Side-chain substitutions in a minibinder against a Streptomyces LuxR C-terminal-related transcriptional regulator

Target sequence: MSGISGYRRVQDFARLTATEVRVLEAVAEGLTNQERAESLSMGKNTYGGRLTSISRKLLVSGRAAQVHTAYLNGQLARPEAADAPAGFFEEDLRLWYLVATTTAKGIGQRINLCEHTARGRIRDLMKRAGARNESHLVKLGHAYRVLGAEVTAR

Starting binder sequence: MSLEDKIKAAELEDKIFDRIYEIEDMGNAYAPEEEIEKVLDELVELAKQYKKVAPEMIESKLEYFLEIMANANDGRDEIIKEFKEKFEE

Predicted structure:
């Protein structure tokens, strides 16, 4: 049993490198995988390795959940607060929270809707929020303070 | 395996990763399922071409492709199941 090897692995999983933070910031901006790699001047294999490492270190699957987790544990700086637009109601805020905290397969079950209807509701929420994808929706949720440690779980 | 086959396999692998990441991007953006299915069919065809070019490598590479797909497809196990079903047709 090697405590030194195990200790180093646990520490590496816990902390994102500066490069991994830049990758995850690009994820939070709603860029595609190609846009992320290009904007960071990364080869495809190097970029893929960064994504895998981020997933292992944050211990969550899904880019939206990874962005949310990194905001909560301080590894990403939250965006500056912005005024939330009008027209978002309790059910929208709950859906926003579920997108940030639940894998895609669990959302329909939690809101008692079939998958098709649940997907439509999420797409509509993203359009109304101005989000390019669900990771960007999470960033906007943090900017509007609809998501974050100060928000009661929904 | 010839040099030509190695070069072709590397080109196919590159295209396979492009499709895996494109499917992730489309899923995260909630693209119409018909559009996602089209890219999945392209991914299956590329994997079948890889099998023809590098039959000795396909078992290990398939395991690797599935791992990458699992990391990329945030609880969307249906995509992985559908890939497996179509690849084995």
């Amino acid at each position: 049993m090697s405590g030194i090897s195990g200790y180093r692995r646990v520490q590496d999983f816990a902390r994102l490198t500066a490069t991994e933070v830049r990758v995850l910031e690009a994820v939070a901006e709603g860029l595609t995988n190609q846009e992320r790699a290009e904007s960071l001047s990364m080869g495809k294999n190097t970029y893929g390795g960064r994504l895998t490492s981020i997933s292992r270190k944050l211990l969550v699957s899904g880019r939206a959940a990874q962005v949310h987790t990194a905001y909560l544990n301080g590894q990403l700086a939250r965006p500056e607060a912005a005024d939330a637009p009008a027209g978002f109601f309790e059910e929208d805020l709950r859906l926003w929270y579920l997108v940030a905290t639940t894998t895609a397969k669990g959302i329909g079950q939690r809101i008692n809707l079939c998958e098709h209807t649940a997907r439509g509701r999420i797409r509509d929420l993203m359009k109304r929020a101005g989000a390019r994808n669900e990771s960007h929706l999470v960033k906007l949720g943090h900017a509007y303070r609809v998501l974050g440690a100060e928000v009661t779980a929904r | 395996m010839s040099l030509e086959d190695k070069i072709k396999a590397a080109e196919l692998e590159d295209k396979i990763f492009d499709r895996i990441y494109e499917i992730e991007d489309m899923g995260n953006a909630y693209a119409p399922e018909e559009e996602i299915e089209k890219v999945l069919d392209e991914l299956v065809e590329l994997a079948k071409q890889y099998k023809k070019v590098a039959p000795e490598m396909i078992e290990s590479k398939l395991e690797y492709f599935l791992e990458i797909m699992a990391n990329a497809n945030d609880g969307r196990d249906e995509i992985i199941k559908e890939f497996k079903e179509k690849f084995e047709e």

All structures and outcomes here are computed predictions, and none has been tested by experiment.

Trial 1. When introduced into the starting binder, N28→Q + A29→M has no appreciable effect on predicted binding. At the end of the binder's first helix, Q28 keeps the backbone hydrogen bond to target E134 and adds packing against target R63 and N133 and hydrogen bonds to E134 and S135. M29, like the alanine it replaces, only grazes the target. The added contacts bring no clear benefit, so the starting design remains the running best.

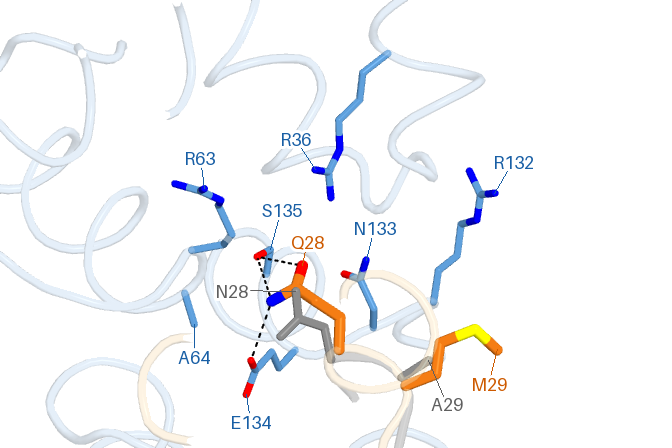
N28→Q + A29→M near target R63, N133, E134 and S135, with old side chains gray, new ones orange and target residues blue. Here and below, any dashes link polar atoms that lie close in one sampled model; the text counts only contacts that most of the models share.

Trial 2. Once D74→P + R76→G is introduced, the modelled interaction strengthens. In the loop after the binder's third helix, D74 lies against target S61 and hydrogen-bonds to the G62 backbone, whereas P74 rests on target A104. Binder R76 only brushes target E134, and G76 makes no lasting contact. Elsewhere, binder Y21 gains packing against target K44, and binder Y64 hydrogen-bonds to target N45. Rigid proline and flexible glycine may reshape the loop, though their effects cannot be separated here. Both are carried forward.

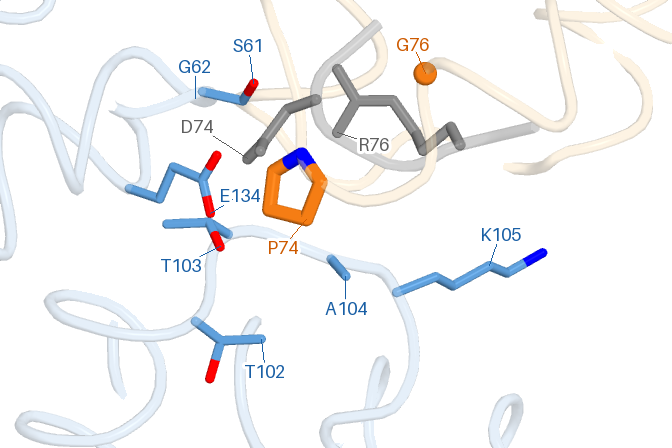
D74→P + R76→G beside target S61, G62, A104 and E134.

Trial 3. The Y30→R + D77→E variant and the running best are predicted to bind about equally. In the loop after the binder's first helix, Y30 lies against target R119, I122, R123 and M126 and hydrogen-bonds to E134. Arginine keeps that packing and forms a salt bridge with E134, suggesting that its long side chain can stand in for the ring. Binder position 77, in the fourth helix, has no stable target contact with either acid. Neither substitution is kept.

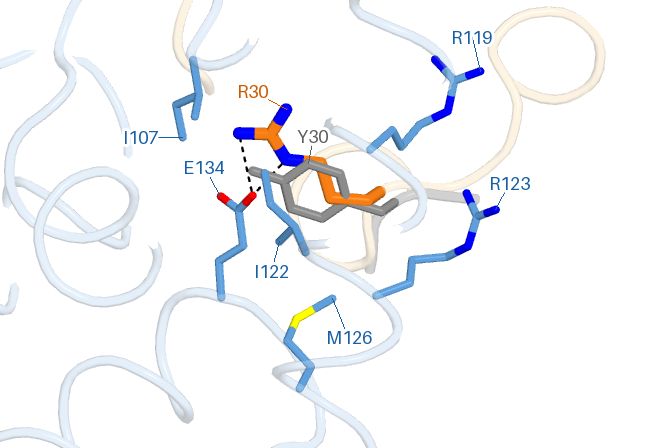
Y30→R among target R119, I122, R123, M126 and E134.

Trial 4. For Y21→D + I68→L, we expect weaker binding than the running best's. Y21, in the binder's first helix, packs against target N33, K44 and Y47 and hydrogen-bonds to the K44 and G48 backbones. The short, charged aspartate retains only the N33 contacts. In the third helix, L68 loses isoleucine's packing against target G48. Removing the ring plausibly loosens this patch, since binder D14 and F17 also lose packing, but leucine may contribute. The pair is discarded.

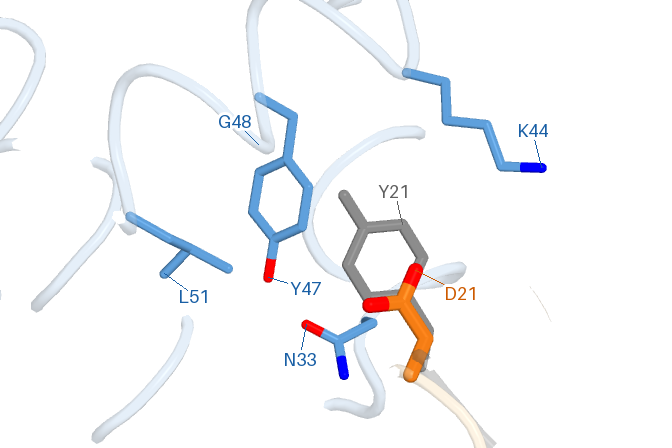
Y21→D facing target N33, K44, Y47 and G48.

Trial 5. When Y21→F + N71→S is applied, binding is predicted to strengthen. Binder F21 loses tyrosine's hydrogen bonds to the target K44 and G48 backbones but keeps the ring packing, so the hydroxyl appears dispensable. In the binder's third helix, S71 gives up asparagine's packing against target S55, keeps the backbone hydrogen bonds to G62 and Q66, and adds hydrogen bonds to target R63. A small polar residue may fit better here, although neither substitution is tested alone. Both enter the running best.

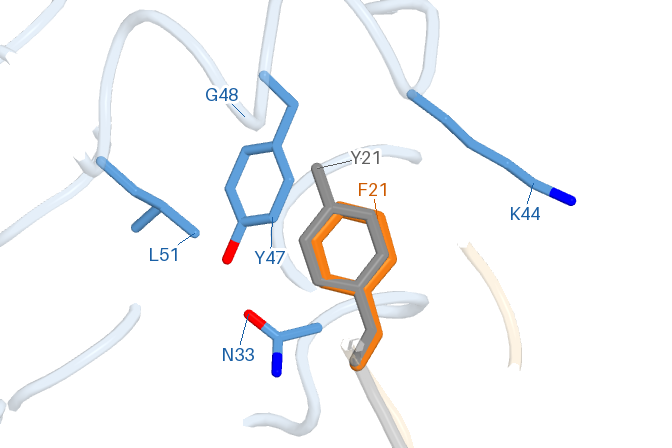
Y21→F facing target N33, K44, Y47 and G48.

Trial 6. For E67→D + P74→G, the computed affinity holds steady. Binder E67, in the third helix, packs against target T52 and forms a salt bridge with R56; the shorter aspartate loses the bridge and scarcely reaches T52. Binder P74 by now rests against target S61, G62 and T103, which glycine only skims. These contacts therefore seem to matter little, and the running best is unchanged.

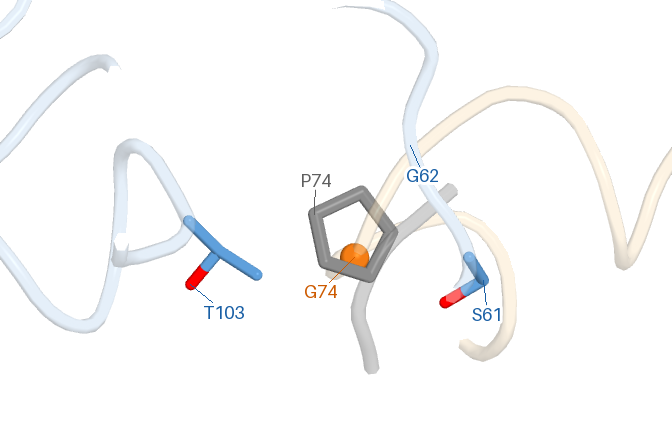
P74→G beside target S61, G62 and T103.

Trial 7. When introduced into the running best, F17→L + A72→G leaves predicted binding much the same. In the binder's first helix, leucine packs against target K44 and N45 as phenylalanine does, suggesting that position 17 can do without an aromatic ring. Binder residue 72, in the third helix, makes only glancing contact with target G62 and R63 before and after. Neither substitution is adopted.

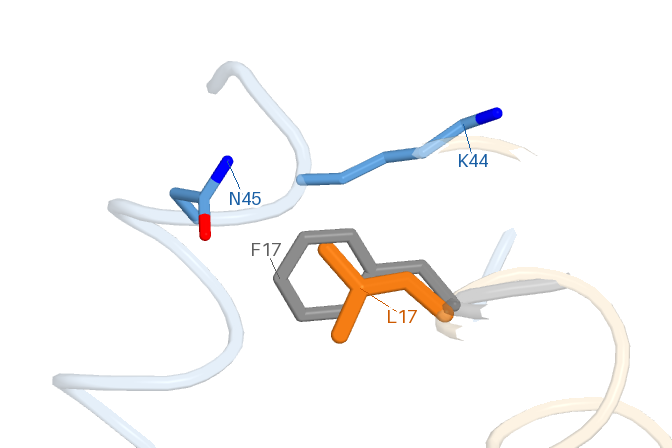
F17→L against target K44 and N45.

Trial 8. Once N73→P + D77→E is introduced, the modelled interaction weakens. Binder loop residue N73 lightly touches target S61 and G62, whereas P73 packs against target E134. Binder E24 loses its salt bridge to target R36, and binder A70 its backbone hydrogen bond to target S61. Because E77 still has no steady contact and is tolerated in trial 3, the likelier cause is proline constraining the backbone and shifting the binder. The pair is rejected.

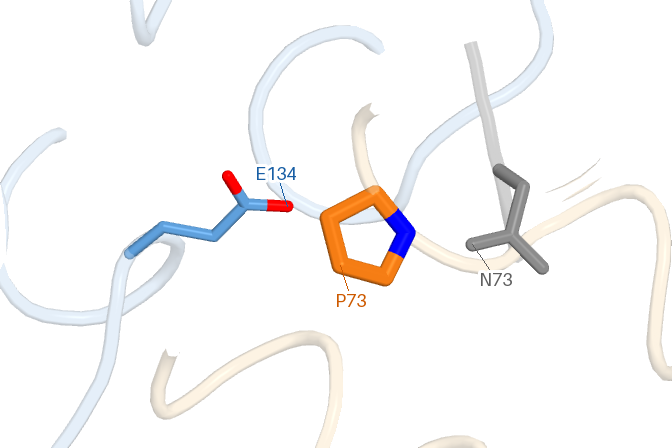
N73→P near target E134, with the old binder superimposed on the new pose.

Trial 9. Set against the running best, E33→I + E67→R is predicted to bind about the same. In the binder's second helix, I33 removes a negative charge close to target E115 and packs against R119. Binder R67 still lies against target T52 but cannot form a salt bridge with the likewise positive R56. A gain may offset a loss, or both may be small. The running best stands.

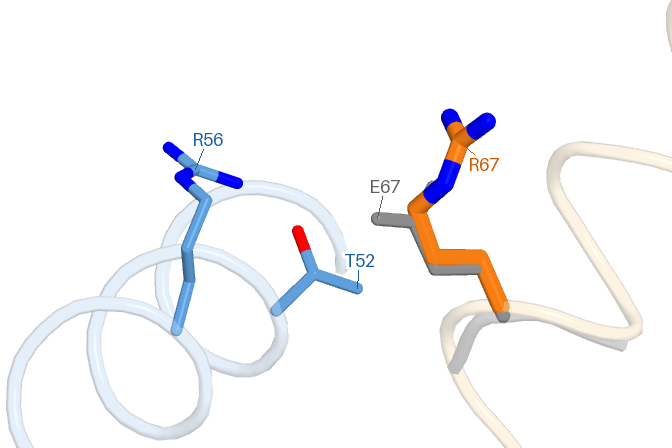
E67→R beside target T52 and R56.

Trial 10. For N28→E + I68→L, we expect binding on par with the running best's. Binder E28 keeps the backbone hydrogen bond to target E134 and adds a salt bridge to R36 and hydrogen bonds to N133 and S135. However, its charge lies near that of E134, which may cancel the benefit. Binder L68 preserves packing against target G48 and T52 and also reaches L51. Leucine's apparent tolerance points toward Y21→D as the main liability in trial 4. Neither substitution is retained.

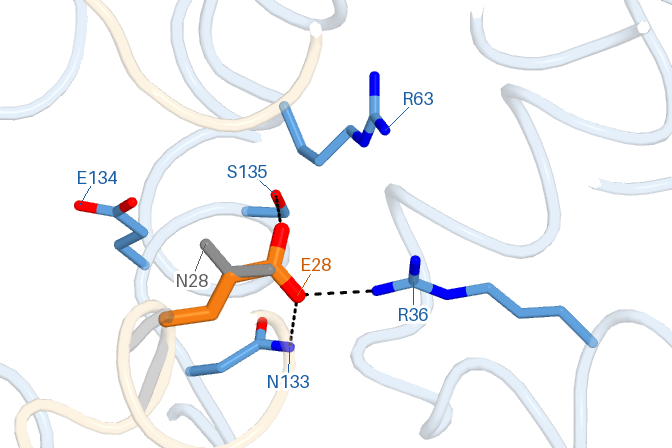
N28→E among target R36, R63, N133, E134 and S135.

Trial 11. When E45→D + P74→D is applied, predicted binding persists essentially unchanged. Binder position 45, in the second helix, makes no lasting target contact either way. The restored D74 exchanges proline's packing against target S61 and G62 for packing and a hydrogen bond at A104, while still touching T103. Proline thus seems unnecessary here, hinting, without proving, that R76→G matters in trial 2. The running best keeps E45 and P74.

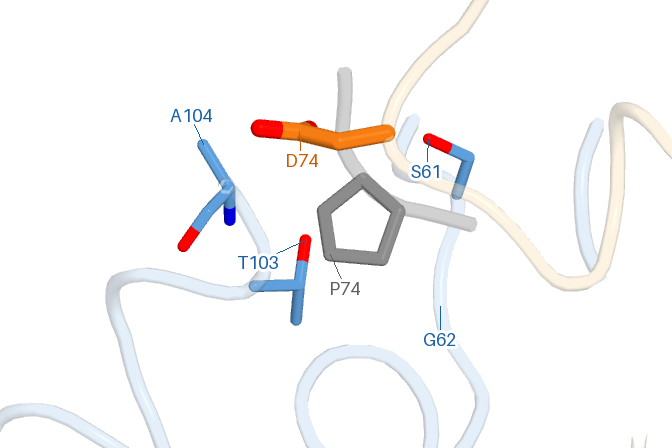
P74→D beside target S61, G62, T103 and A104.

Trial 12. For S71→F + P74→G, the computed affinity declines. Binder F71 packs against target S55 and S61 but loses serine's hydrogen bonds to R63 and Q66, while binder G74 again gives up proline's packing. Binder Y64, I68 and A70 also lose contacts. Since G74 is tolerated in trial 6, the bulky ring probably displaces the third helix. The pair is not carried forward.

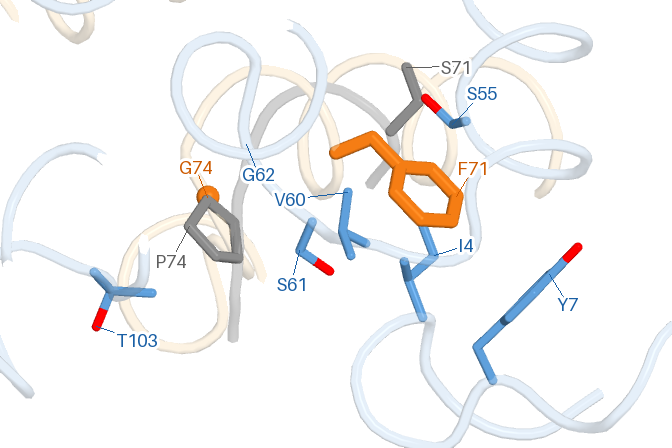
S71→F + P74→G near target S55, S61, G62 and T103.

Trial 13. When introduced into the running best, F17→L + I68→E severely impairs predicted binding. Binder L17 keeps its packing against target K44 and N45, as in trial 7, so suspicion falls on position 68. There, isoleucine's packing against target G48 and T52 gives way to a hydrogen bond with T52 and a salt bridge with R63. Binder Y64 also loses its hydrogen bonds to the target N45 and G49 backbones. Taking a carboxylate out of water at a closely packed site probably costs more than the new bonds repay. Both substitutions are dropped.

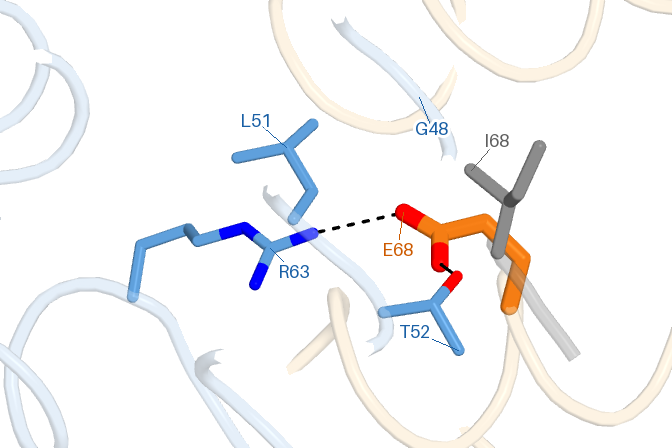
I68→E among target G48, L51, T52 and R63.

Trial 14. Once D18→L + A31→G is introduced, the modelled interaction stays about as strong. In the binder's first helix, L18 replaces a salt bridge to target K44 with packing against the same residue, plausibly because lysine offers a hydrocarbon stem as well as a charged tip. Binder loop residue 31 hydrogen-bonds to target R119 through its backbone, which glycine does too. The running best is retained.

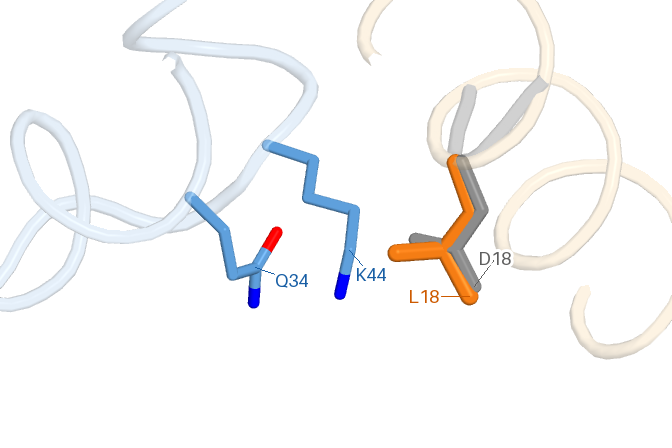
D18→L near target Q34 and K44.

Trial 15. Compared with the running best, Y30→P + E67→P is predicted to bind more weakly. Binder P30 packs against the same target residues as tyrosine but loses the hydrogen bond to E134. Binder P67 loses the salt bridge to target R56 and most contact with T52, and neighbouring Y64, I68 and A70 in the binder lose contacts too. Aspartate and arginine at 67 also forfeit that bridge without evident harm, so proline may be distorting the helix, although position 30 could share responsibility. Neither substitution is kept.

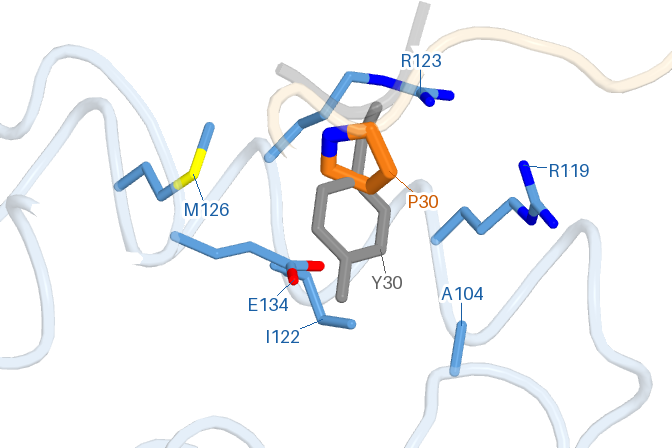
Y30→P among target R119, I122, R123, M126 and E134.

The overall best is the design from trial 5, which carries Y21→F + N71→S + D74→P + R76→G and is predicted to bind far better than the starting design.

Final binder sequence: MSLEDKIKAAELEDKIFDRIFEIEDMGNAYAPEEEIEKVLDELVELAKQYKKVAPEMIESKLEYFLEIMASANPGGDEIIKEFKEKFEE

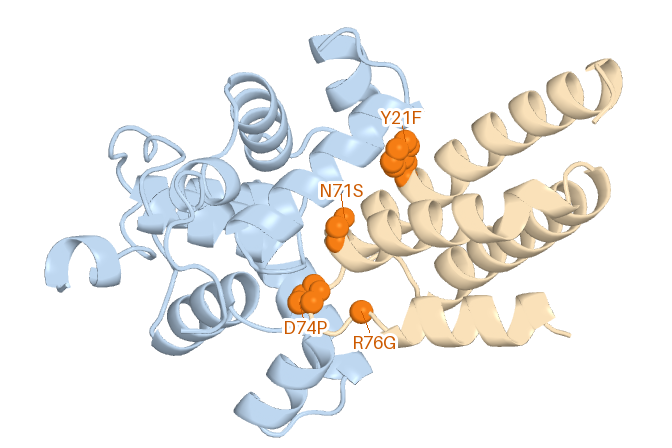
The final complex, with the target pale blue, the binder pale orange and side chains that differ from the start as orange spheres.

The predictions favor a binder that engages this target through its first and third helices and the loops that follow them. In the first helix, they favor an aromatic ring at 21 against target N33, K44 and Y47, with no need for a hydroxyl. Around it, binder D14 and D18 pair with target K44, binder E24 with target R36 and R63, and binder D25 with target N33. Leucine appears acceptable at 17 or 18, while position 28 holds target E134 through its backbone whether it is asparagine, glutamine or glutamate. At loop position 30, tyrosine or arginine can cover target R119, I122, R123 and M126 while offering E134 a polar partner.

In the third helix, the predictions favor an aliphatic side chain at 68 against target G48 and T52, and a small polar one at 71 beside target G62, R63 and Q66, with binder Y64 hydrogen-bonding to the target backbone. The preferred loop has P74 and G76, although 74 also accepts glycine or aspartate. Judging from paired substitutions, the choices to avoid are above all a negative charge at 68, then aspartate at 21, a bulky ring at 71, proline at 73, and prolines together at 30 and 67.